Interviewer: The target is a DUF3224 domain-containing protein from Actinomycetes: MTNTFTMRTWDEKVVSGPEDGPRYAHAHATFTYSGLIEGESACDYLLYYPGEGYTGSPQTAPGFERIEGSVDGRKGSFVIRHDVAYGADGIRGTFTVVEGSGTGELAGLSGTGTIGGVSETVNYTFDHRL

The starting minibinder is: RFSSESLAEGAERYRRALRRLRRRYAARGDLSDEEREAYREELAYLEFVYRILKRLLERYEREQ

The two are predicted to dock like this:
């Protein structure tokens, strides 16, 4: 089984600070999941750029992602909290299911996972409990 | 709200950032080791994001 998600959209806008100095940007992204998780999602990241341009690009990008579809064949929706970073090996991070966020057959879902990738398609792991 | 204009604007922002960074590097042949590493990291990040945004835009346009 290959667990991946693929970015479909990315809309990044500065929400605080000057465009050419220290600033926070909001990025709204959508993904399609395959494997253990199947479905569509929307994720919102907050990116901190510590100065002009992209020098010292974000060490981590905290975000919340709502996923709608199925986990291991059980249907519903849930929210994960990301800690994701860009570095020498591309994108890496971890995520945790926000407790209480599961709906439908995913009510009570908990778990954690990892992500890694070098393109718009990212591999993930997910250790979950119901 | 998402649209192809949003992707196009994002890609252009990163393209301009790449152009500006490369121009700055070309004018500064006297970089320290630390400055060279910072430049390489910024370049790698910008190229990574730009490439992804271009792929997403091309996919969106093809699917329309």
């Amino acid at each position: 089984m290959t667990n991946t998600f693929t970015m479909r959209t990315w809309d990044e806008k500065v929400v605080s600070g000057p465009e050419d100095g220290p600033r926070y940007a909001h990025a709204h992204a959508t993904f399609t999941y395959s494997g253990l998780i199947e479905g569509e999602s929307a994720c919102d990241y907050l990116l901190y750029y510590p100065g002009e341009g992209y020098t010292g690009s974000p060490q981590t990008a905290p975000g919340f992602e709502r996923i709608e579809g199925s986990v291991d064949g059980r249907k519903g929706s849930f929210v994960i909290r990301h800690d994701v970073a860009y570095g020498a090996d591309g994108i890496r991070g971890t995520f945790t299911v926000v407790e209480g966020s599961g709906t439908g057959e995913l009510a009570g879902l908990s778990g954690t996972g990892t992500i890694g990738g070098v393109s718009e398609t990212v591999n993930y792991t997910f250790d979950h409990r119901l | 709200r998402f649209s192809s204009e949003s992707l196009a604007e994002g890609a252009e922002r990163y393209r301009r950032a790449l152009r500006r960074l490369r121009r700055r590097y070309a004018a500064r042949g006297d970089l320290s080791d630390e400055e060279r590493e910072a430049y390489r990291e910024e370049l790698a990040y910008l190229e990574f994001v730009y490439r992804i945004l271009k792929r997403l835009l091309e996919r969106y346009e093809r699917e329309q």

All structures and effects discussed here are computed predictions, untested by experiment.

What does L56W do to the binder's affinity for the target?

Designer: It is predicted to lower it sharply, so the starting design remains the current lead. Binder Leu56, on the second helix, rests against target Met7, Arg8 and Glu120. With tryptophan there, no reliable bound arrangement emerges, which suggests the large ring doesn't fit.

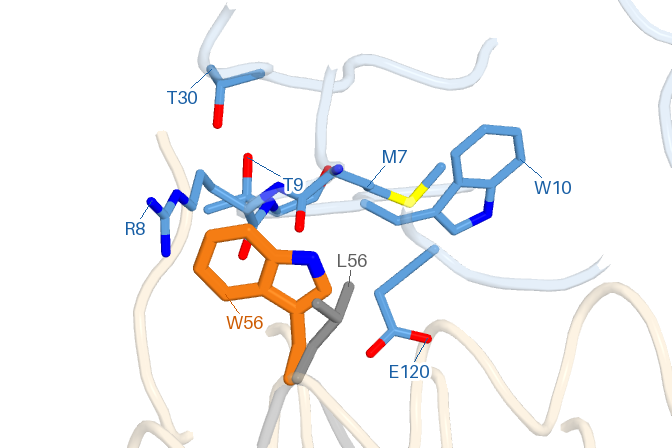
L56W is overlaid on the earlier pose, with the old side chain gray, the new one orange, and target residues including Met7, Arg8 and Glu120 blue. Here and below, any dashes link polar atoms that lie close in one sampled model; the text counts only contacts that most of the models share.

Interviewer: Suppose I say V49M would impair recognition of the target. True?

Designer: Not true; predicted recognition improves, and the replacement is kept. Val49, on the binder's second helix, has no lasting contact, whereas methionine reaches target Trp10. Its longer, flexible side chain probably covers nonpolar surface that valine cannot.

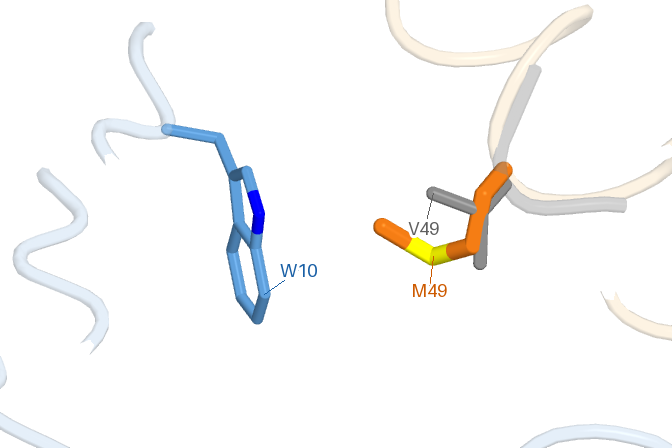
V49M is shown with target Trp10.

Interviewer: Would the S3P variant bind less well than the current lead?

Designer: No, it is expected to bind better, and it becomes the lead. Ser3, early in the binder's first helix, has no steady partner, while proline lies against target Thr9. Binder Phe2 and Leu56 leave Thr9, but binder Arg1 gains a salt bridge to target Asp11, and binder Ser6 and Leu7 engage target Trp10. The rigid ring may help seat this end of the helix.

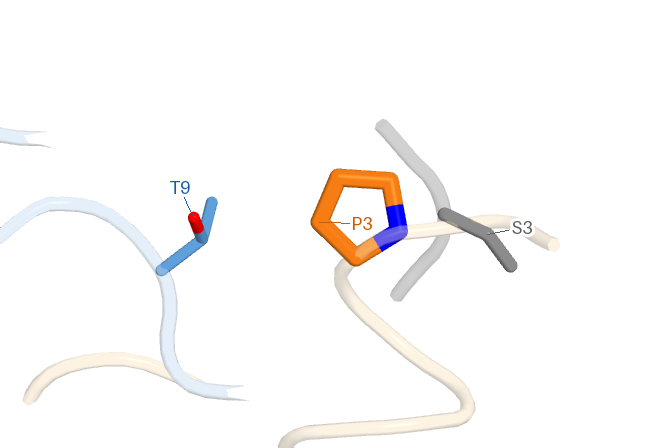
S3P is shown with target Thr9.

Interviewer: Could S6A with L56V weaken the interaction?

Designer: Unlikely; the pair is predicted to strengthen it, and both carry forward. Binder Ala6 gives up serine's hydrogen bond to the backbone of target Trp10 but still touches target Asp11. Binder Val56 keeps leucine's neighbours, and binder Ile52 gains contact with target Met7. Alanine may favor the helix and valine may allow a closer fit, but their contributions can't be separated.

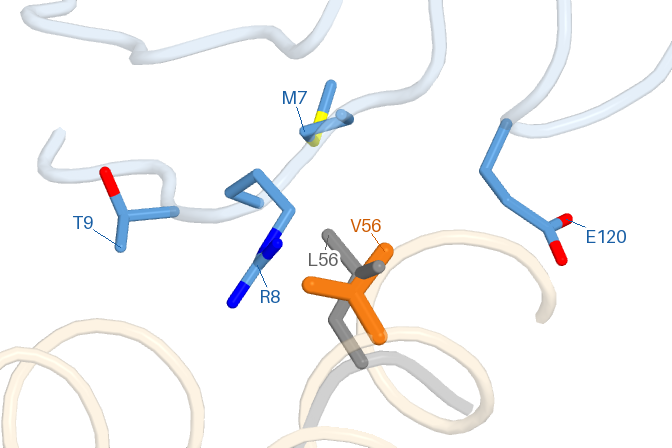
L56V is shown with target Met7, Arg8, Thr9 and Glu120.

Interviewer: True or false: L7A, R13Q, E42Y and R55Y together change binding very little.

Designer: False; modelled binding deteriorates greatly, and the lead stands. Binder Ala7 loses leucine's hold on target Thr9 and Trp10. Replacing binder Arg13 and Arg55 removes salt bridges to target Glu12 and Glu120. Binder Tyr42 trades glutamate's hydrogen bond to the target Thr55 backbone for one to target Arg23 and spreads along the Gly53 to Ser57 loop, while the binder shifts. The losses seem to outweigh the gains, though no single replacement can be blamed.

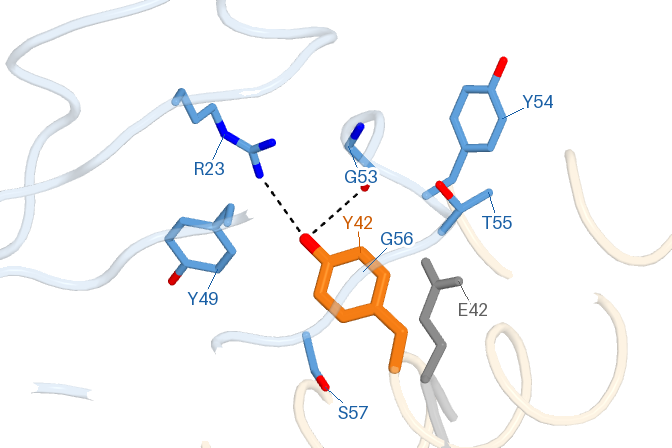
E42Y is shown with target Arg23, Tyr49 and Gly53 through Ser57.

Interviewer: Can you tell me whether F2T with Y60K damages the interface?

Designer: Binding is predicted to hold, and the current lead stays unchanged. Binder position 2 has no stable contact with either side chain. Binder Tyr60 only grazes target Arg8, and lysine brings a like charge near it, apparently at little cost.

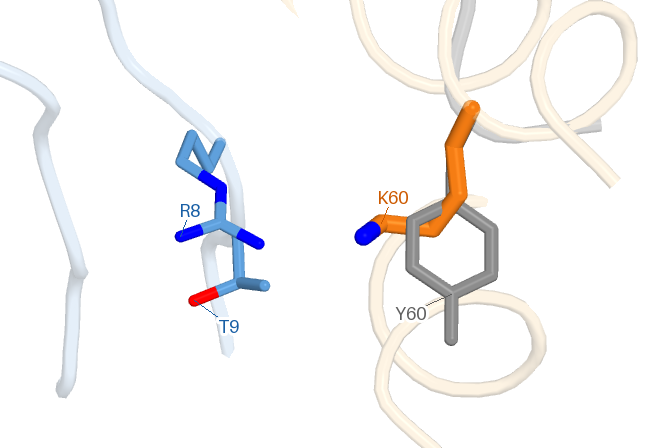
Y60K is shown with target Arg8 and Thr9.

Interviewer: What do D33E and K54E do to affinity?

Designer: Nothing meaningful; computed affinity holds steady, and neither is adopted. Both sit on the binder's second helix without a persistent target contact, before or after, which probably explains why even a charge reversal is tolerated.

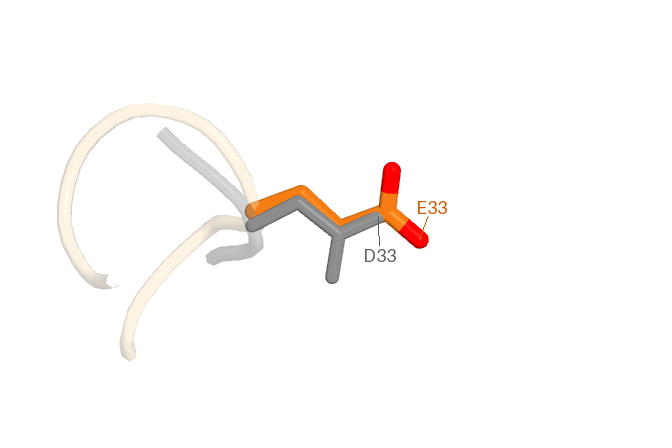
D33E is shown with no target residue near enough to draw.

Interviewer: F2T, A17F, Y50H and I52V together would impair recognition. True?

Designer: Not true; recognition is predicted to improve, and all four enter the lead. On the binder's first helix, Ala17 touches only target Tyr54, while phenylalanine also reaches Asp20 and Gly53. Binder Val52 keeps isoleucine's contacts with target Met7, Ser119 and Glu120, and binder positions 2 and 50 still have no steady partner.

Binder Arg13 moves from the backbone of target Glu12 to a hydrogen bond and salt bridge with target Glu19, and binder Arg1 takes up the Glu12 backbone. Binder Arg59 loses its salt bridge to target Glu120. The wider reach of Phe17 is a plausible cause of the gain, but this round doesn't isolate it.

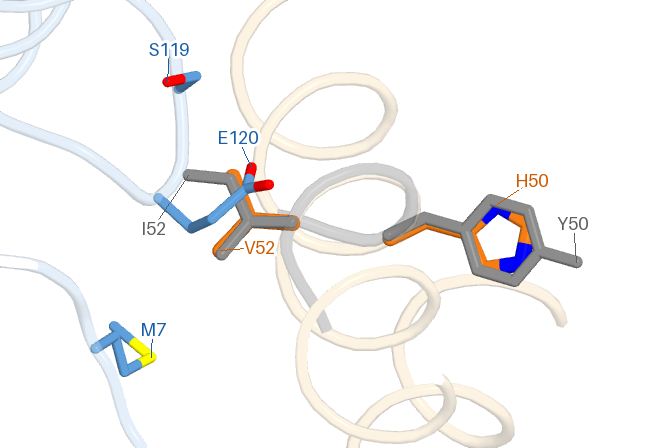
I52V and Y50H are shown with target Met7, Ser119 and Glu120.

Interviewer: Would the F48L variant bind less well than the current lead?

Designer: Yes, far less well in the prediction, so it is dropped. Phe48, on the binder's second helix, nestles against target Tyr86, Ile91 and Val118. Leucine meets target Phe64 instead as the binder shifts, separating binder Leu7 from target Trp10 and binder Arg13 from target Glu19. Hydrophobicity alone seems insufficient here; the flat ring may set the binder's position.

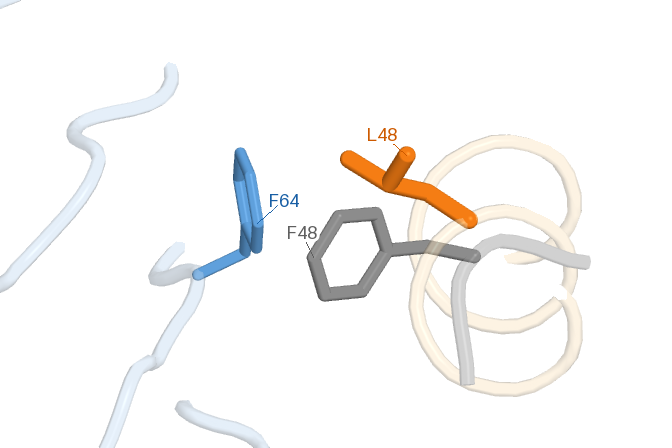
F48L is shown with target Phe64, with the old binder overlaid on the new pose.

Interviewer: Could F48L combined with V52A weaken the interaction?

Designer: Yes, it is expected to weaken it severely, and neither is kept. Binder Leu48 leaves phenylalanine's hydrophobic patch for target Ser119, and binder Ala52 retains only a faint touch on target Glu120. The binder shifts again, and its Arg13, Tyr14 and Phe17 lose contacts. Since F48L is so costly alone, alanine's share is unclear.

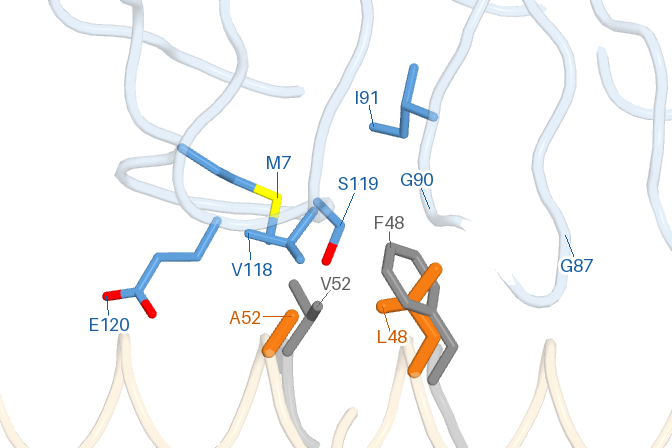
F48L and V52A are shown with target residues including Met7, Ile91, Val118, Ser119 and Glu120.

Interviewer: True or false: A6D, L46A, L53F and R59Y change binding very little.

Designer: False; predicted binding falls steeply, so the lead stands. Aspartate puts a negative charge beside target Asp11, where binder Ala6 had rested, and shortening binder Leu46 removes its contact with target Tyr54. Binder Phe53 adds target Met7 to the existing Trp10 contact, and binder Tyr59 replaces a like charge near target Arg8 with packing, but binder Arg1 and Leu7 lose contacts. Repulsion and lost packing plausibly dominate, though the effects are entangled.

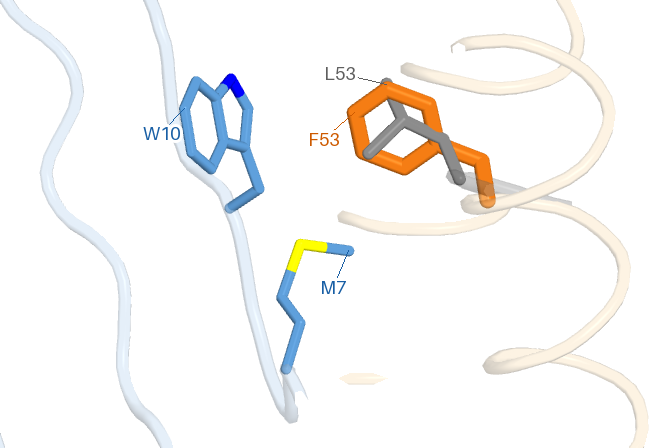
L53F is shown with target Met7 and Trp10.

Interviewer: Can you tell me whether P3S damages the interface?

Designer: Modelled binding holds, and the lead keeps Pro3. Serine at this binder position now touches target Thr9 just as proline does. The contacts don't settle why proline helped earlier; perhaps the intervening replacements now seat this end without it.

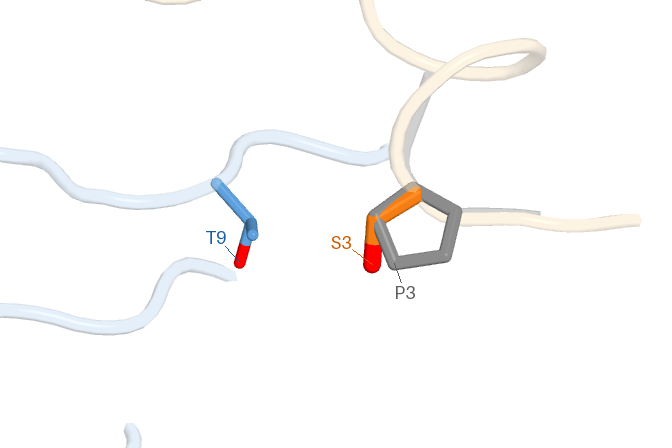
P3S is shown with target Thr9.

Interviewer: What do R13W, F17Y, F48Y and V52N do to affinity?

Designer: They lower the predicted affinity and are left out. Binder Trp13 keeps a hydrogen bond to target Tyr54 but lacks arginine's links to target Glu19. Binder Tyr17, Tyr48 and Asn52 lose target Asp20, Ile91 and Met7, respectively. Salt bridges from binder Arg20 and Arg24 also disappear, although Arg59 regains one. Added polarity at positions 48 and 52 may suit their nonpolar partners poorly, but neither change appears alone.

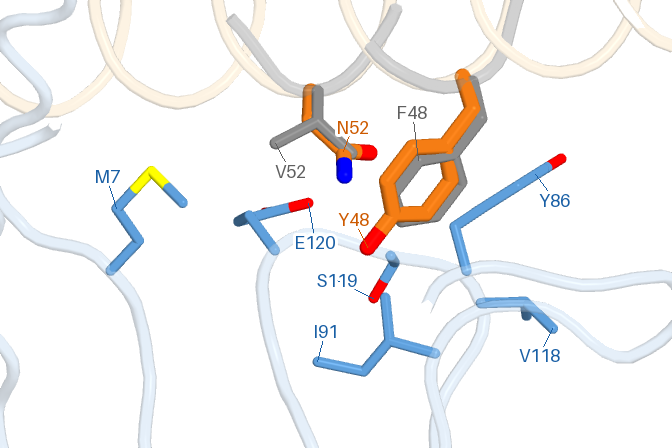
F48Y and V52N are shown with target Met7, Tyr86, Ile91 and Val118 through Glu120.

Interviewer: E42I, Y45W, F48N and L53W would impair recognition. True?

Designer: True; predicted recognition suffers badly, and none carries forward. In the current lead, Glu42 hydrogen-bonds to target Tyr54 and Thr55, while binder Tyr45 hydrogen-bonds to target Tyr49 and lies among Tyr54, Ser57, Pro58 and Tyr86. Binder Phe48 covers its hydrophobic patch, and binder Leu53 meets target Trp10. The variant has no dependable placement, possibly because it removes polar bonds and a ring while adding bulk elsewhere.

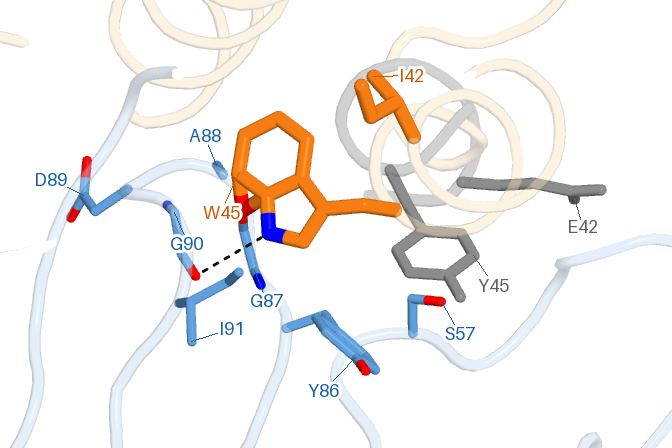
Y45W and E42I are shown with target Ser57 and Tyr86 through Ile91.

Interviewer: Would a variant with R13V, R20H, Y45V and R55Y bind less well than the current lead?

Designer: Yes, it is predicted to bind much less well, and it is set aside. Binder Arg13, Arg20 and Arg55 pair with target Glu19, Asp20 and Glu120, respectively. Losing those charges along with the binder's Tyr45 ring probably removes too much support, but the bound structure is too uncertain to assign new contacts.

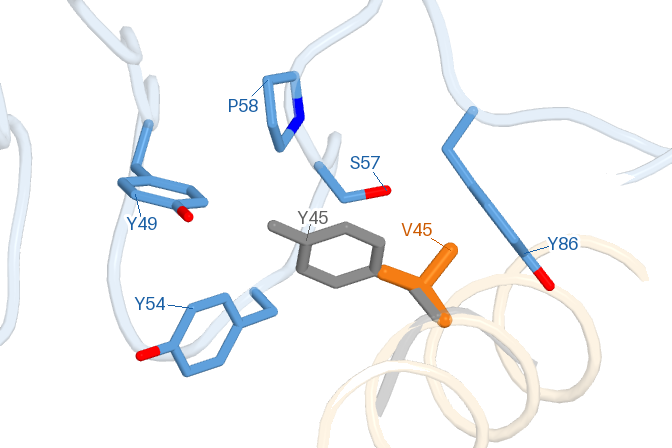
Y45V is overlaid on the earlier pose with target Tyr49, Tyr54, Ser57, Pro58 and Tyr86.

Interviewer: Could F48H weaken the interaction?

Designer: Unlikely; computed binding stays similar, and the lead retains Phe48. Histidine preserves the contacts with target Tyr86 and Ile91 and exchanges Val118 for Ser119, although binder Arg24 loses its salt bridge to target Glu52. Set beside leucine's result, this suggests that a flat aromatic ring matters more here than hydrophobicity.

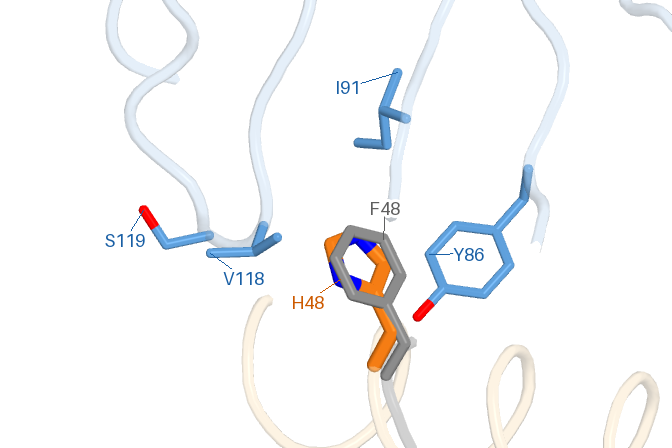
F48H is shown with target Tyr86, Ile91, Val118 and Ser119.

Interviewer: Which design comes out best overall?

Designer: The one carrying F2T, S3P, S6A, A17F, V49M, Y50H, I52V and L56V, which is predicted to bind far better than the start: RTPSEALAEGAERYRRFLRRLRRRYAARGDLSDEEREAYREELAYLEFMHRVLKRVLERYEREQ

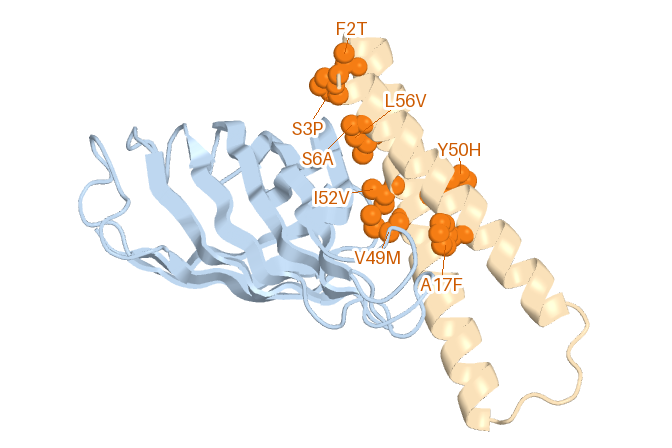
The whole final complex is shown with the target pale blue, the binder pale orange and side chains that differ from the start as orange spheres.

Interviewer: What does this target want from a binder?

Designer: The predictions favor a flat ring at binder position 48, phenylalanine or histidine, against target Tyr86 and Ile91. Around target Tyr54, they favor the binder's aromatic Tyr14, Phe17 and Tyr45, nonpolar Leu46 and hydrogen-bonding Glu42. Binder Leu7, Met49 and Leu53 give hydrophobic cover to target Trp10, and compact valines at 52 and 56 suit target Met7. Binder arginines at 1, 13, 20, 24 and 55 complement target Asp11, Glu19, Asp20, Glu52 and Glu120.

The clearest things to avoid in the binder are leucine at 48 and tryptophan at 56. With less certainty, because those replacements come in groups, the predictions also disfavor an acid at 6, shrinking Leu7, Tyr45 or Leu46, and removing the arginines that face the target's acidic residues.